# Nanobody design against a Shewanella DUF2390 protein

The target is a DUF2390 domain-containing protein from uncultured Shewanella sp.

Target sequence: MEKAHTHSLNWLRSHLKPTLWAECDVLYARDPKGYITLQDTYQLNVNLLLLAQWLDNLHIEHQSLILNTAIWSELNSKVKAHDQNALIPYRQHRRASKSRLSASQYQHMLKKELLLERQTQQFILTELDVILQHADNKDINITPIENINRQTADSEQINHSRNADAYLSLFS

Starting nanobody, numbered sequentially: EVQLVESGGGLVQAGGSLRLSCVASGINFKFALLAWYRQPPGNERDWVATIGVGGTDYADSVKGRFTVSRDNAKNTLYLQMNSLEPEDTATYYCWDFLRNIWGQGTLVTVSS

Predicted complex (target, then binder):
């Protein structure tokens, strides 16, 4: 059990590459309005929700790897603090400036905002890697694919069968 | 168990109407991003409509004839199909794309 969790953690950490965001773009494109509405309504982070969905699609030897809600909570708090220092104020400034800017000036601001988005995406992967480096058996749940539609309670905590549900549970 | 279960299919004459239901269990419907797909006999699944928390979108072939709606209290997604045409004949599926879960489908047959 301990060695299986260590193997799965190391495997996951080796797959936290920036190219995963291209796969997330495919997920996002299926309903961009839906993701933005979830963000605006519940103050969740779309990159984190997409990452959770990406993890749910990831299979290692016919198993799914689910991070517990404590990991998602820690990651969410760090990303929220990061974005408050750069991306969020810049986005607010861009939106407030739209009526005063030429089309080319506005596009320049959009390009700079994209660079800040990429910085947030890199921050997410770096912080998750650090968190996983110090994770232990109780932070990770390994579930065979055929059991992914079940929910289980473990000790005094509810274990979700999907990372997306674990992340979303923070906003209930 | 996490499940989506469709119902309401059947035989209907061209120009008629049907209302399909998709009941979700084991998911938090509050966050659901759901879609209807259909699979005509011998063909691939085609997207029909999407309903998210904040809006709807429709395939061009069904715009103005089909309406998707949701009842959060009943964890149910609906597809109201009006002015049905024989090319609407298909098995209709609901799909939760956040969780990649499909229902079993419900058959709609539109006779001329």
């Amino acid at each position: 059990m301990e060695k299986a969790h260590t193997h799965s953690l190391n495997w996951l950490r080796s797959h936290l590459k920036p190219t995963l965001w291209a796969e997330c773009d495919v997920l996002y494109a299926r309903d961009p309005k839906g993701y933005i509405t979830l963000q605006d309504t519940y103050q969740l982070n779309v990159n984190l929700l997409l990452l959770a969905q990406w993890l749910d699609n990831l299979h290692i030897e016919h198993q799914s790897l689910i991070l517990n809600t404590a990991i998602w909570s820690e990651l969410n708090s760090k990303v929220k603090a990061h974005d408050q220092n750069a991306l969020i104020p810049y986005r607010q400034h861009r939106r407030a400036s739209k009526s005063r800017l030429s089309a080319s000036q506005y596009q320049h601001m959009l390009k700079k905002e994209l660079l800040l988005e990429r910085q947030t995406q890199q921050f997410i992967l770096t912080e998750l890697d650090v968190i996983l480096q110090h994770a232990d058996n109780k932070d990770i749940n390994i579930t065979p694919i055929e059991n992914i539609n079940r929910q289980t309670a473990d000790s005094e905590q509810i274990n979700h069968s999907r990372n997306a549900d674990a992340y979303l549970s923070l906003f209930s | 168990e996490v499940q989506l279960v469709e119902s309401g299919g059947g035989l209907v004459q061209a120009g008629g109407s049907l209302r399909l239901s998709c009941v979700a269990s084991g998911i938090n419907f509050k966050f659901a991003l759901l879609a209807w797909y259909r699979q005509p006999p011998g063909n691939e699944r085609d997207w029909v409509a999407t309903i998210g928390v904040g809006g709807t979108d429709y395939a061009d072939s069904v715009k103005g004839r089909f309406t998707v709606s949701r009842d959060n209290a009943k964890n149910t997604l609906y597809l109201q199909m009006n002015s049905l045409e024989p090319e609407d004949t298909a098995t209709y599926y609901c799909w939760d794309f956040l969780r990649n879960i499909w229902g079993q489908g419900t058959l709609v047959t539109v006779s001329s």

All structures and changes in binding described here are computed predictions, not measurements.

## Mutant 1

What does T50F, in the nanobody's CDR2, do to binding?

Result: The mutant is expected to be a much weaker binder. T50 only grazes target D31, and with phenylalanine the complex cannot be modelled reliably. A bulky ring may not fit here. The starting design remains the incumbent.

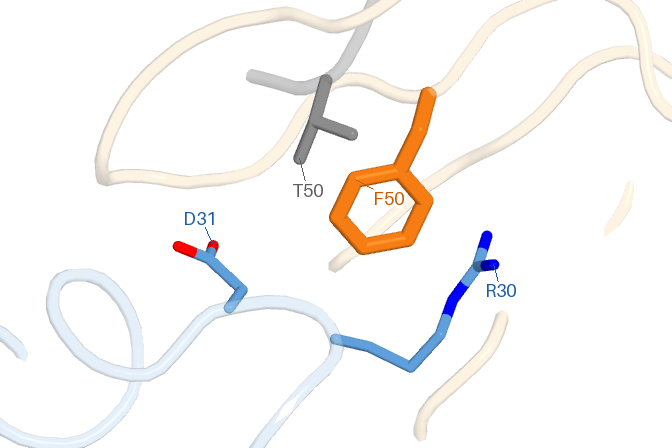
T50F near target R30 and D31, with the old side chain gray, the new one orange and target residues blue. Here and below, any dashes link polar atoms that lie close in one sampled model; only those that persist from model to model count as bonds in the text.

## Mutant 2

How does F31L/L33T/V53I, spanning CDR1 and CDR2, fare?

Result: Expect a much weaker binder, with no dependable placement. In the incumbent, F31 nestles among target L38, Y42, L168 and F171, while L33 and V53 also meet target L38. Reshaping this hydrophobic cluster may be the problem, though no single change can be blamed. The incumbent stays.

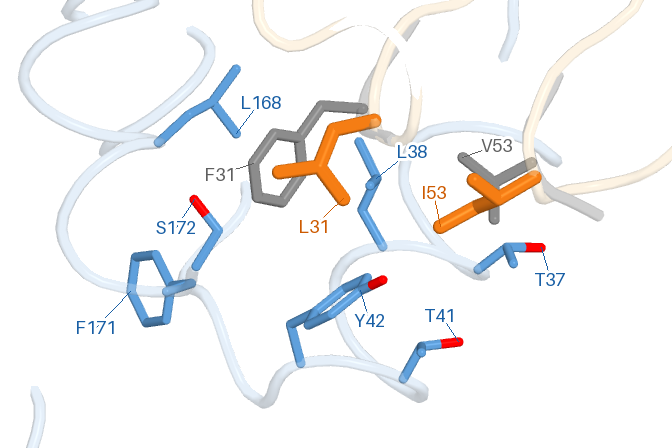
F31L and V53I with target T37, L38, Y42, L168 and F171.

## Mutant 3

What follows from G26D/F31Y in CDR1?

Result: This pair is also expected to make a much weaker binder and is dropped. D26 merely brushes target Q151. Y31 hydrogen-bonds to the backbone of target F171 and S172 but leaves L38. The nanobody's K30 loses its bond to target F171, and its F97 leaves target Y35. The new polar contacts may not repay the lost packing.

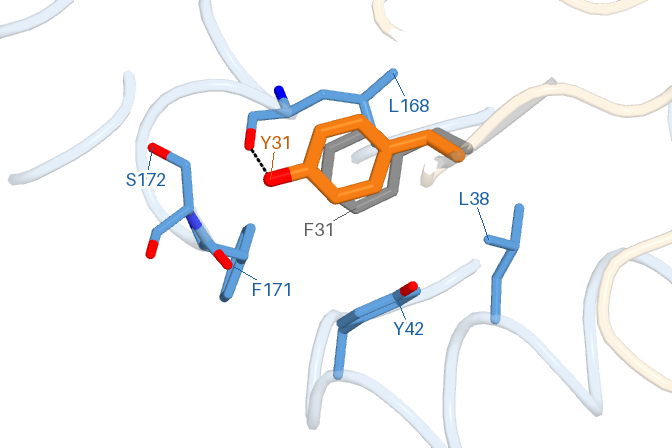
F31Y with target L38, Y42, L168, F171 and S172.

## Mutant 4

Where does L33I/I101Y, in CDR1 and CDR3, leave the design?

Result: A weaker binder is expected, so the incumbent holds. I33 keeps target G34 but loses L38. Position 101 moves from target R162 to Q157, which also gains a backbone hydrogen bond with nanobody W102. Framework V2 loses its backbone bond to target N149, suggesting that this edge of the interface shifts.

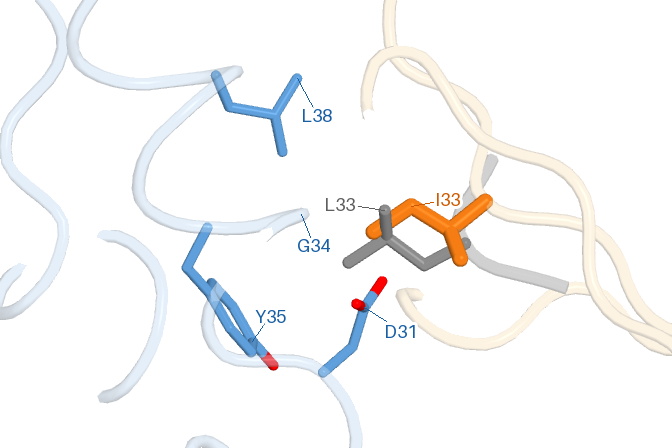
L33I with target D31, G34, Y35 and L38.

## Mutant 5

What is the effect of F97L in CDR3?

Result: The mutant is expected to be a stronger binder and becomes the incumbent. F97 lies against target D31 and Y35. Leucine keeps Y35, trades D31 for R30 and makes a backbone hydrogen bond to target Q53. The loop may settle better in this arrangement.

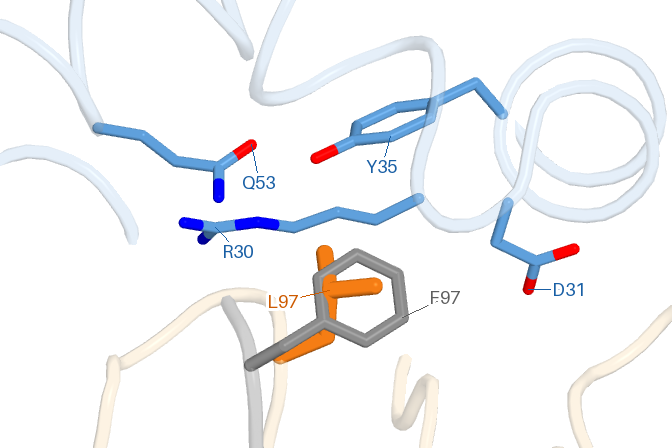
F97L with target R30, D31, Y35 and Q53.

## Mutant 6

With L97 in place, what does R99G do in CDR3?

Result: The prediction is a weaker binder, and R99 stays. Arginine rests against target R162 and D165, with a backbone hydrogen bond to the former and a salt bridge to the latter. Glycine only skims R162, and nanobody I101 loses that contact too. A new salt bridge from nanobody D96 to target R162 apparently cannot replace a long side chain here.

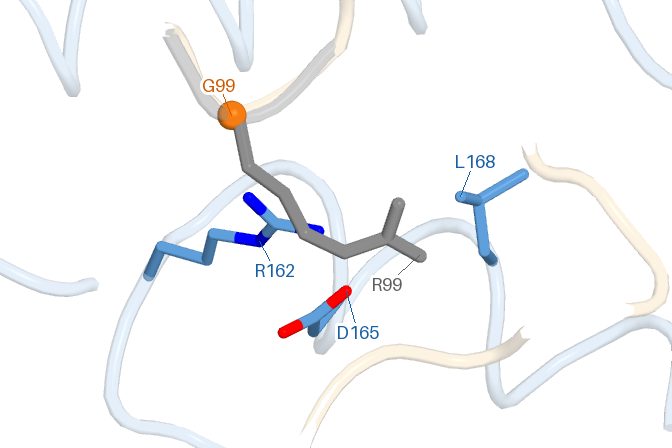
R99G with target R162, D165 and L168.

## Mutant 7

How does L33F in CDR1 compare with the incumbent?

Result: It is expected to be a much weaker binder and is discarded. The ring adds target D31 and Y35 to leucine's contacts with G34 and L38, but nanobody K30 loses a backbone hydrogen bond to target Y42. Despite touching more, the larger side chain may push CDR1 out of position.

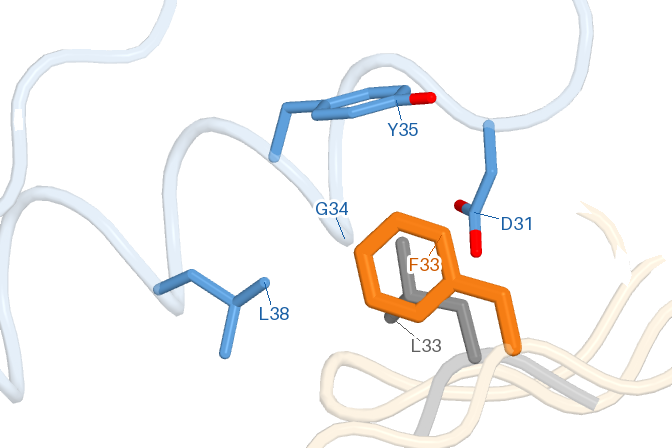
L33F with target D31, G34, Y35 and L38.

## Mutant 8

What happens with L33I/W95N, in CDR1 and CDR3?

Result: Together they are expected to give a stronger binder, the new incumbent. I33 keeps target G34 and L38 and adds D31. Where tryptophan leans on target R30, asparagine hydrogen-bonds to it, and nanobody N100 gains a bond to target N57. An amide plausibly suits the arginine, but neither change is tested alone.

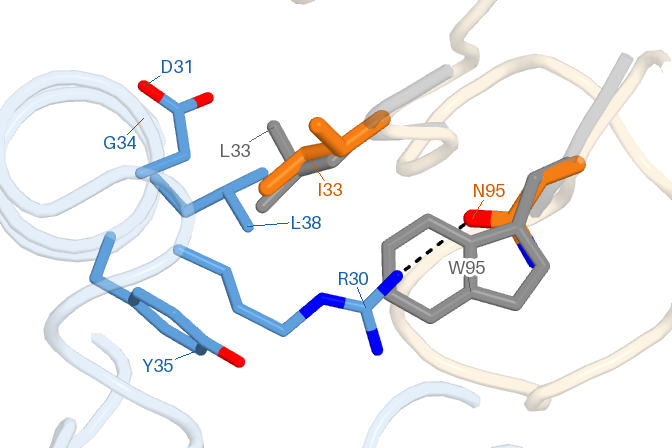
L33I and W95N with target R30, D31, G34, Y35 and L38.

## Mutant 9

What does F31Y/L97Y/L98M, in CDR1 and CDR3, bring?

Result: A much weaker binder is expected, and the mutant finds no convincing position. The changes touch both F31's hydrophobic patch and the area where L97 meets target R30 and Y35 and L98 meets Y35 and L49. F31Y is a suspect, given mutant 3, but is not isolated. Nothing is kept.

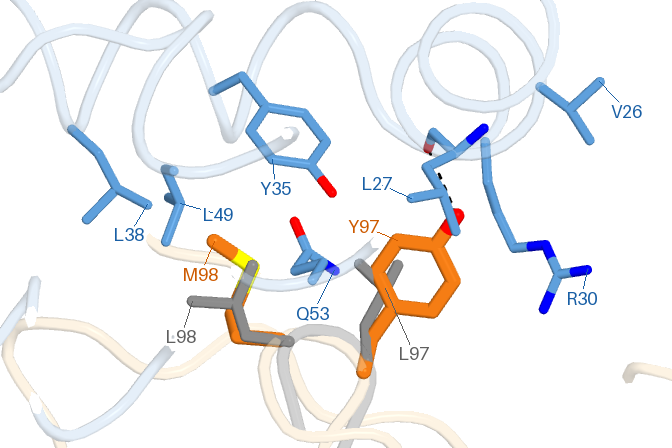
L98M and L97Y with target R30, Y35, L49 and Q53.

## Mutant 10

How does the incumbent respond to F31Y/I33P/N95G, again in CDR1 and CDR3?

Result: The mutant is expected to be a much weaker binder, and its placement is uncertain. Besides altering F31, it puts a backbone-constraining proline where I33 meets target D31, G34 and L38, and removes the amide that bonds to target R30. Any of these could contribute. The incumbent stands.

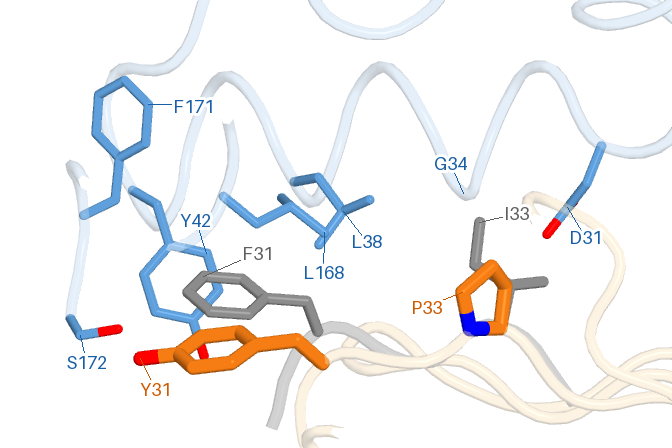
F31Y and I33P, laid onto the earlier design's pose, with target D31, G34, L38, Y42, L168 and F171.

## Mutant 11

What comes of T50R/L97Y, in CDR2 and CDR3?

Result: Expect a weaker binder; neither change is carried forward. R50 forms a salt bridge with target D31 and a hydrogen bond to the backbone of target R30. Y97 keeps target R30 and Y35 and reaches L27, bonding to its backbone. However, nanobody N95 loses its bond to R30, perhaps because the larger residues crowd that area.

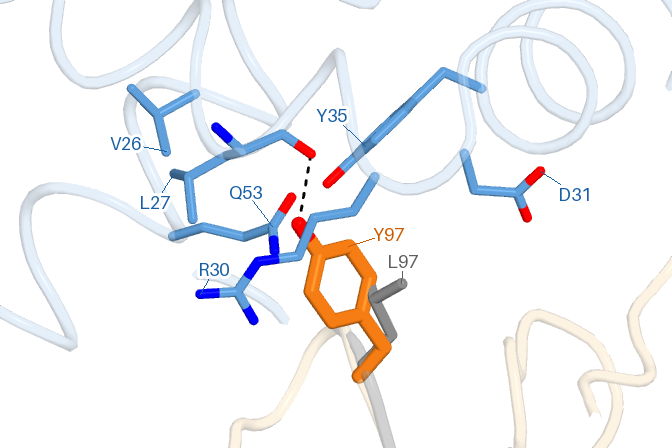
L97Y with target L27, R30, D31 and Y35.

## Mutant 12

How does T50D/G54Y/L97F, in CDR2 and CDR3, perform?

Result: It is expected to be a much weaker binder, leaving the incumbent unchanged. D50 swaps threonine's faint contact with target D31 for one with K33, possibly through charge repulsion. Y54 covers target K33, G34 and T37, where glycine makes little contact, and F97 adds target D31. Meanwhile, the nanobody's I33, V53 and N95 lose target D31, L38 and R30, respectively.

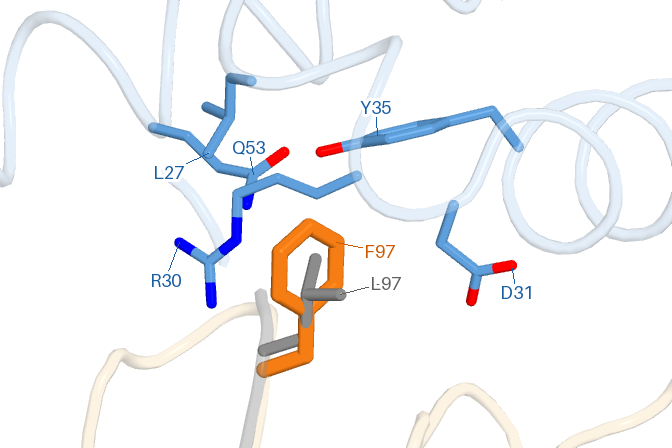
L97F with target R30, D31, Y35 and Q53.

## Mutant 13

What about G54K/L97Y/R99M, also in CDR2 and CDR3?

Result: This combination is expected to be a stronger binder and takes over as incumbent. K54 settles against target T37. Y97 keeps target R30, exchanges Y35 for D31 and makes a backbone hydrogen bond to Q53. M99 gives up the salt bridge but retains the backbone bond to target R162 and lies along R162, A164 and D165, suggesting that packing matters more than charge here. Nanobody N28 gains a bond to target S172, while I101 leaves R162. The credit cannot be divided among the changes.

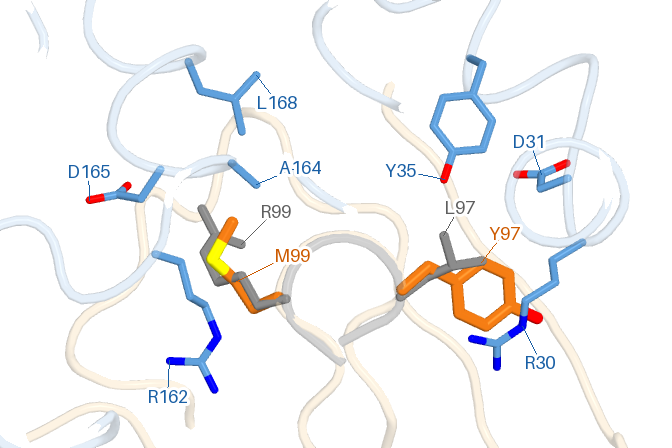
R99M and L97Y with target R30, D31, Y35, R162, A164 and D165.

## Mutant 14

What does K54H do in CDR2?

Result: A much weaker binder is expected, so lysine stays. Histidine keeps target T37 and adds K33, but nanobody N28 and N95 lose their bonds to target S172 and R30, and nanobody I33 leaves target L38. As in mutant 12, a ring here may displace the nanobody.

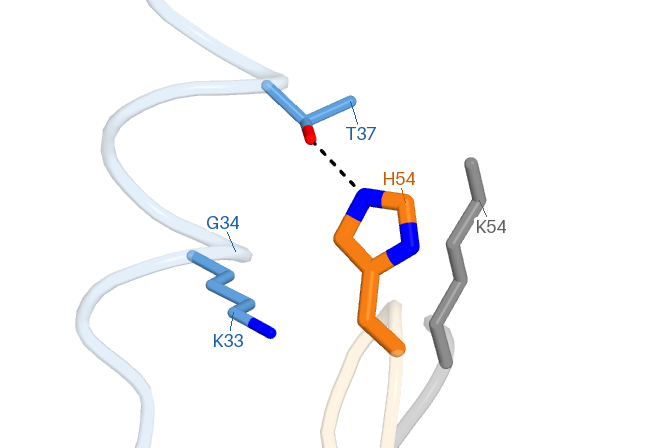
K54H with target K33, G34 and T37, the old binder laid onto the new pose.

## Mutant 15

What is the outcome of N28F/Y97L/L98Q, in CDR1 and CDR3?

Result: The mutant is expected to be a much weaker binder, without a trustworthy bound structure. F28 cannot make asparagine's side-chain bond to target S172, and Q98 puts a polar group where leucine meets target Y35 and L49. These seem likelier causes than Y97L, since leucine serves well in earlier incumbents. All are dropped.

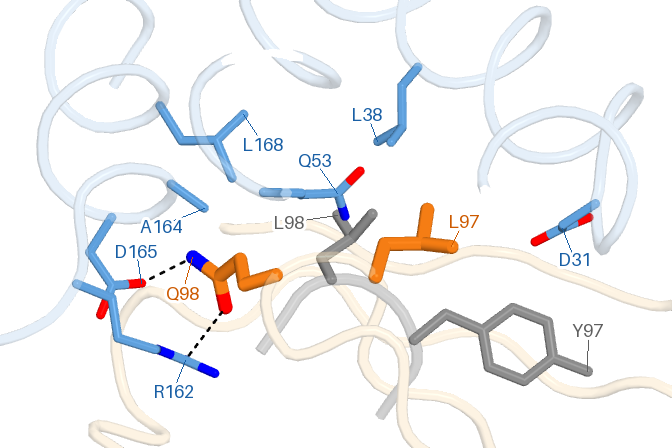
L98Q and Y97L with target D31, L38, Q53, R162 and D165.

## What this target wants

Mutant 13 is the best design overall, carrying L33I/G54K/W95N/F97Y/R99M. It is expected to be a much stronger binder than the start, and its interface is modelled with confidence.

Final sequence: EVQLVESGGGLVQAGGSLRLSCVASGINFKFAILAWYRQPPGNERDWVATIGVKGTDYADSVKGRFTVSRDNAKNTLYLQMNSLEPEDTATYYCNDYLMNIWGQGTLVTVSS

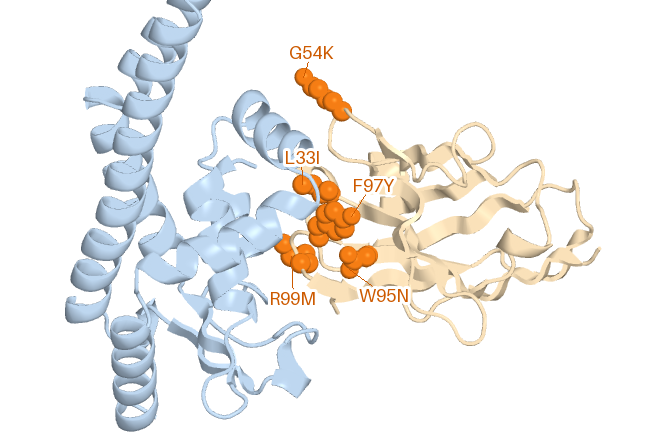
The final complex, with the target pale blue, the nanobody pale orange and side chains that differ from the start as orange spheres.

The predictions favor a hydrophobic core around target L38 and Y35, supplied by the nanobody's F31, I33, V53 and L98. Every mutant that replaces F31 or L98 fares badly, though always alongside other changes.

Around target R30, they favor asparagine at nanobody position 95, whose hydrogen bond is joined by one from framework Y37, and leucine or, depending on context, tyrosine at 97. Position 99 suits a long side chain, charged or not, along target R162 and D165. Threonine at 50 and flexible lysine at 54 suit CDR2, while nanobody V2, N28 and N100 add hydrogen bonds to target N149, S172 and N57.

The predictions disfavor rings at nanobody positions 33, 50 and 54, glycine at 99, and new contacts that come at the expense of the core.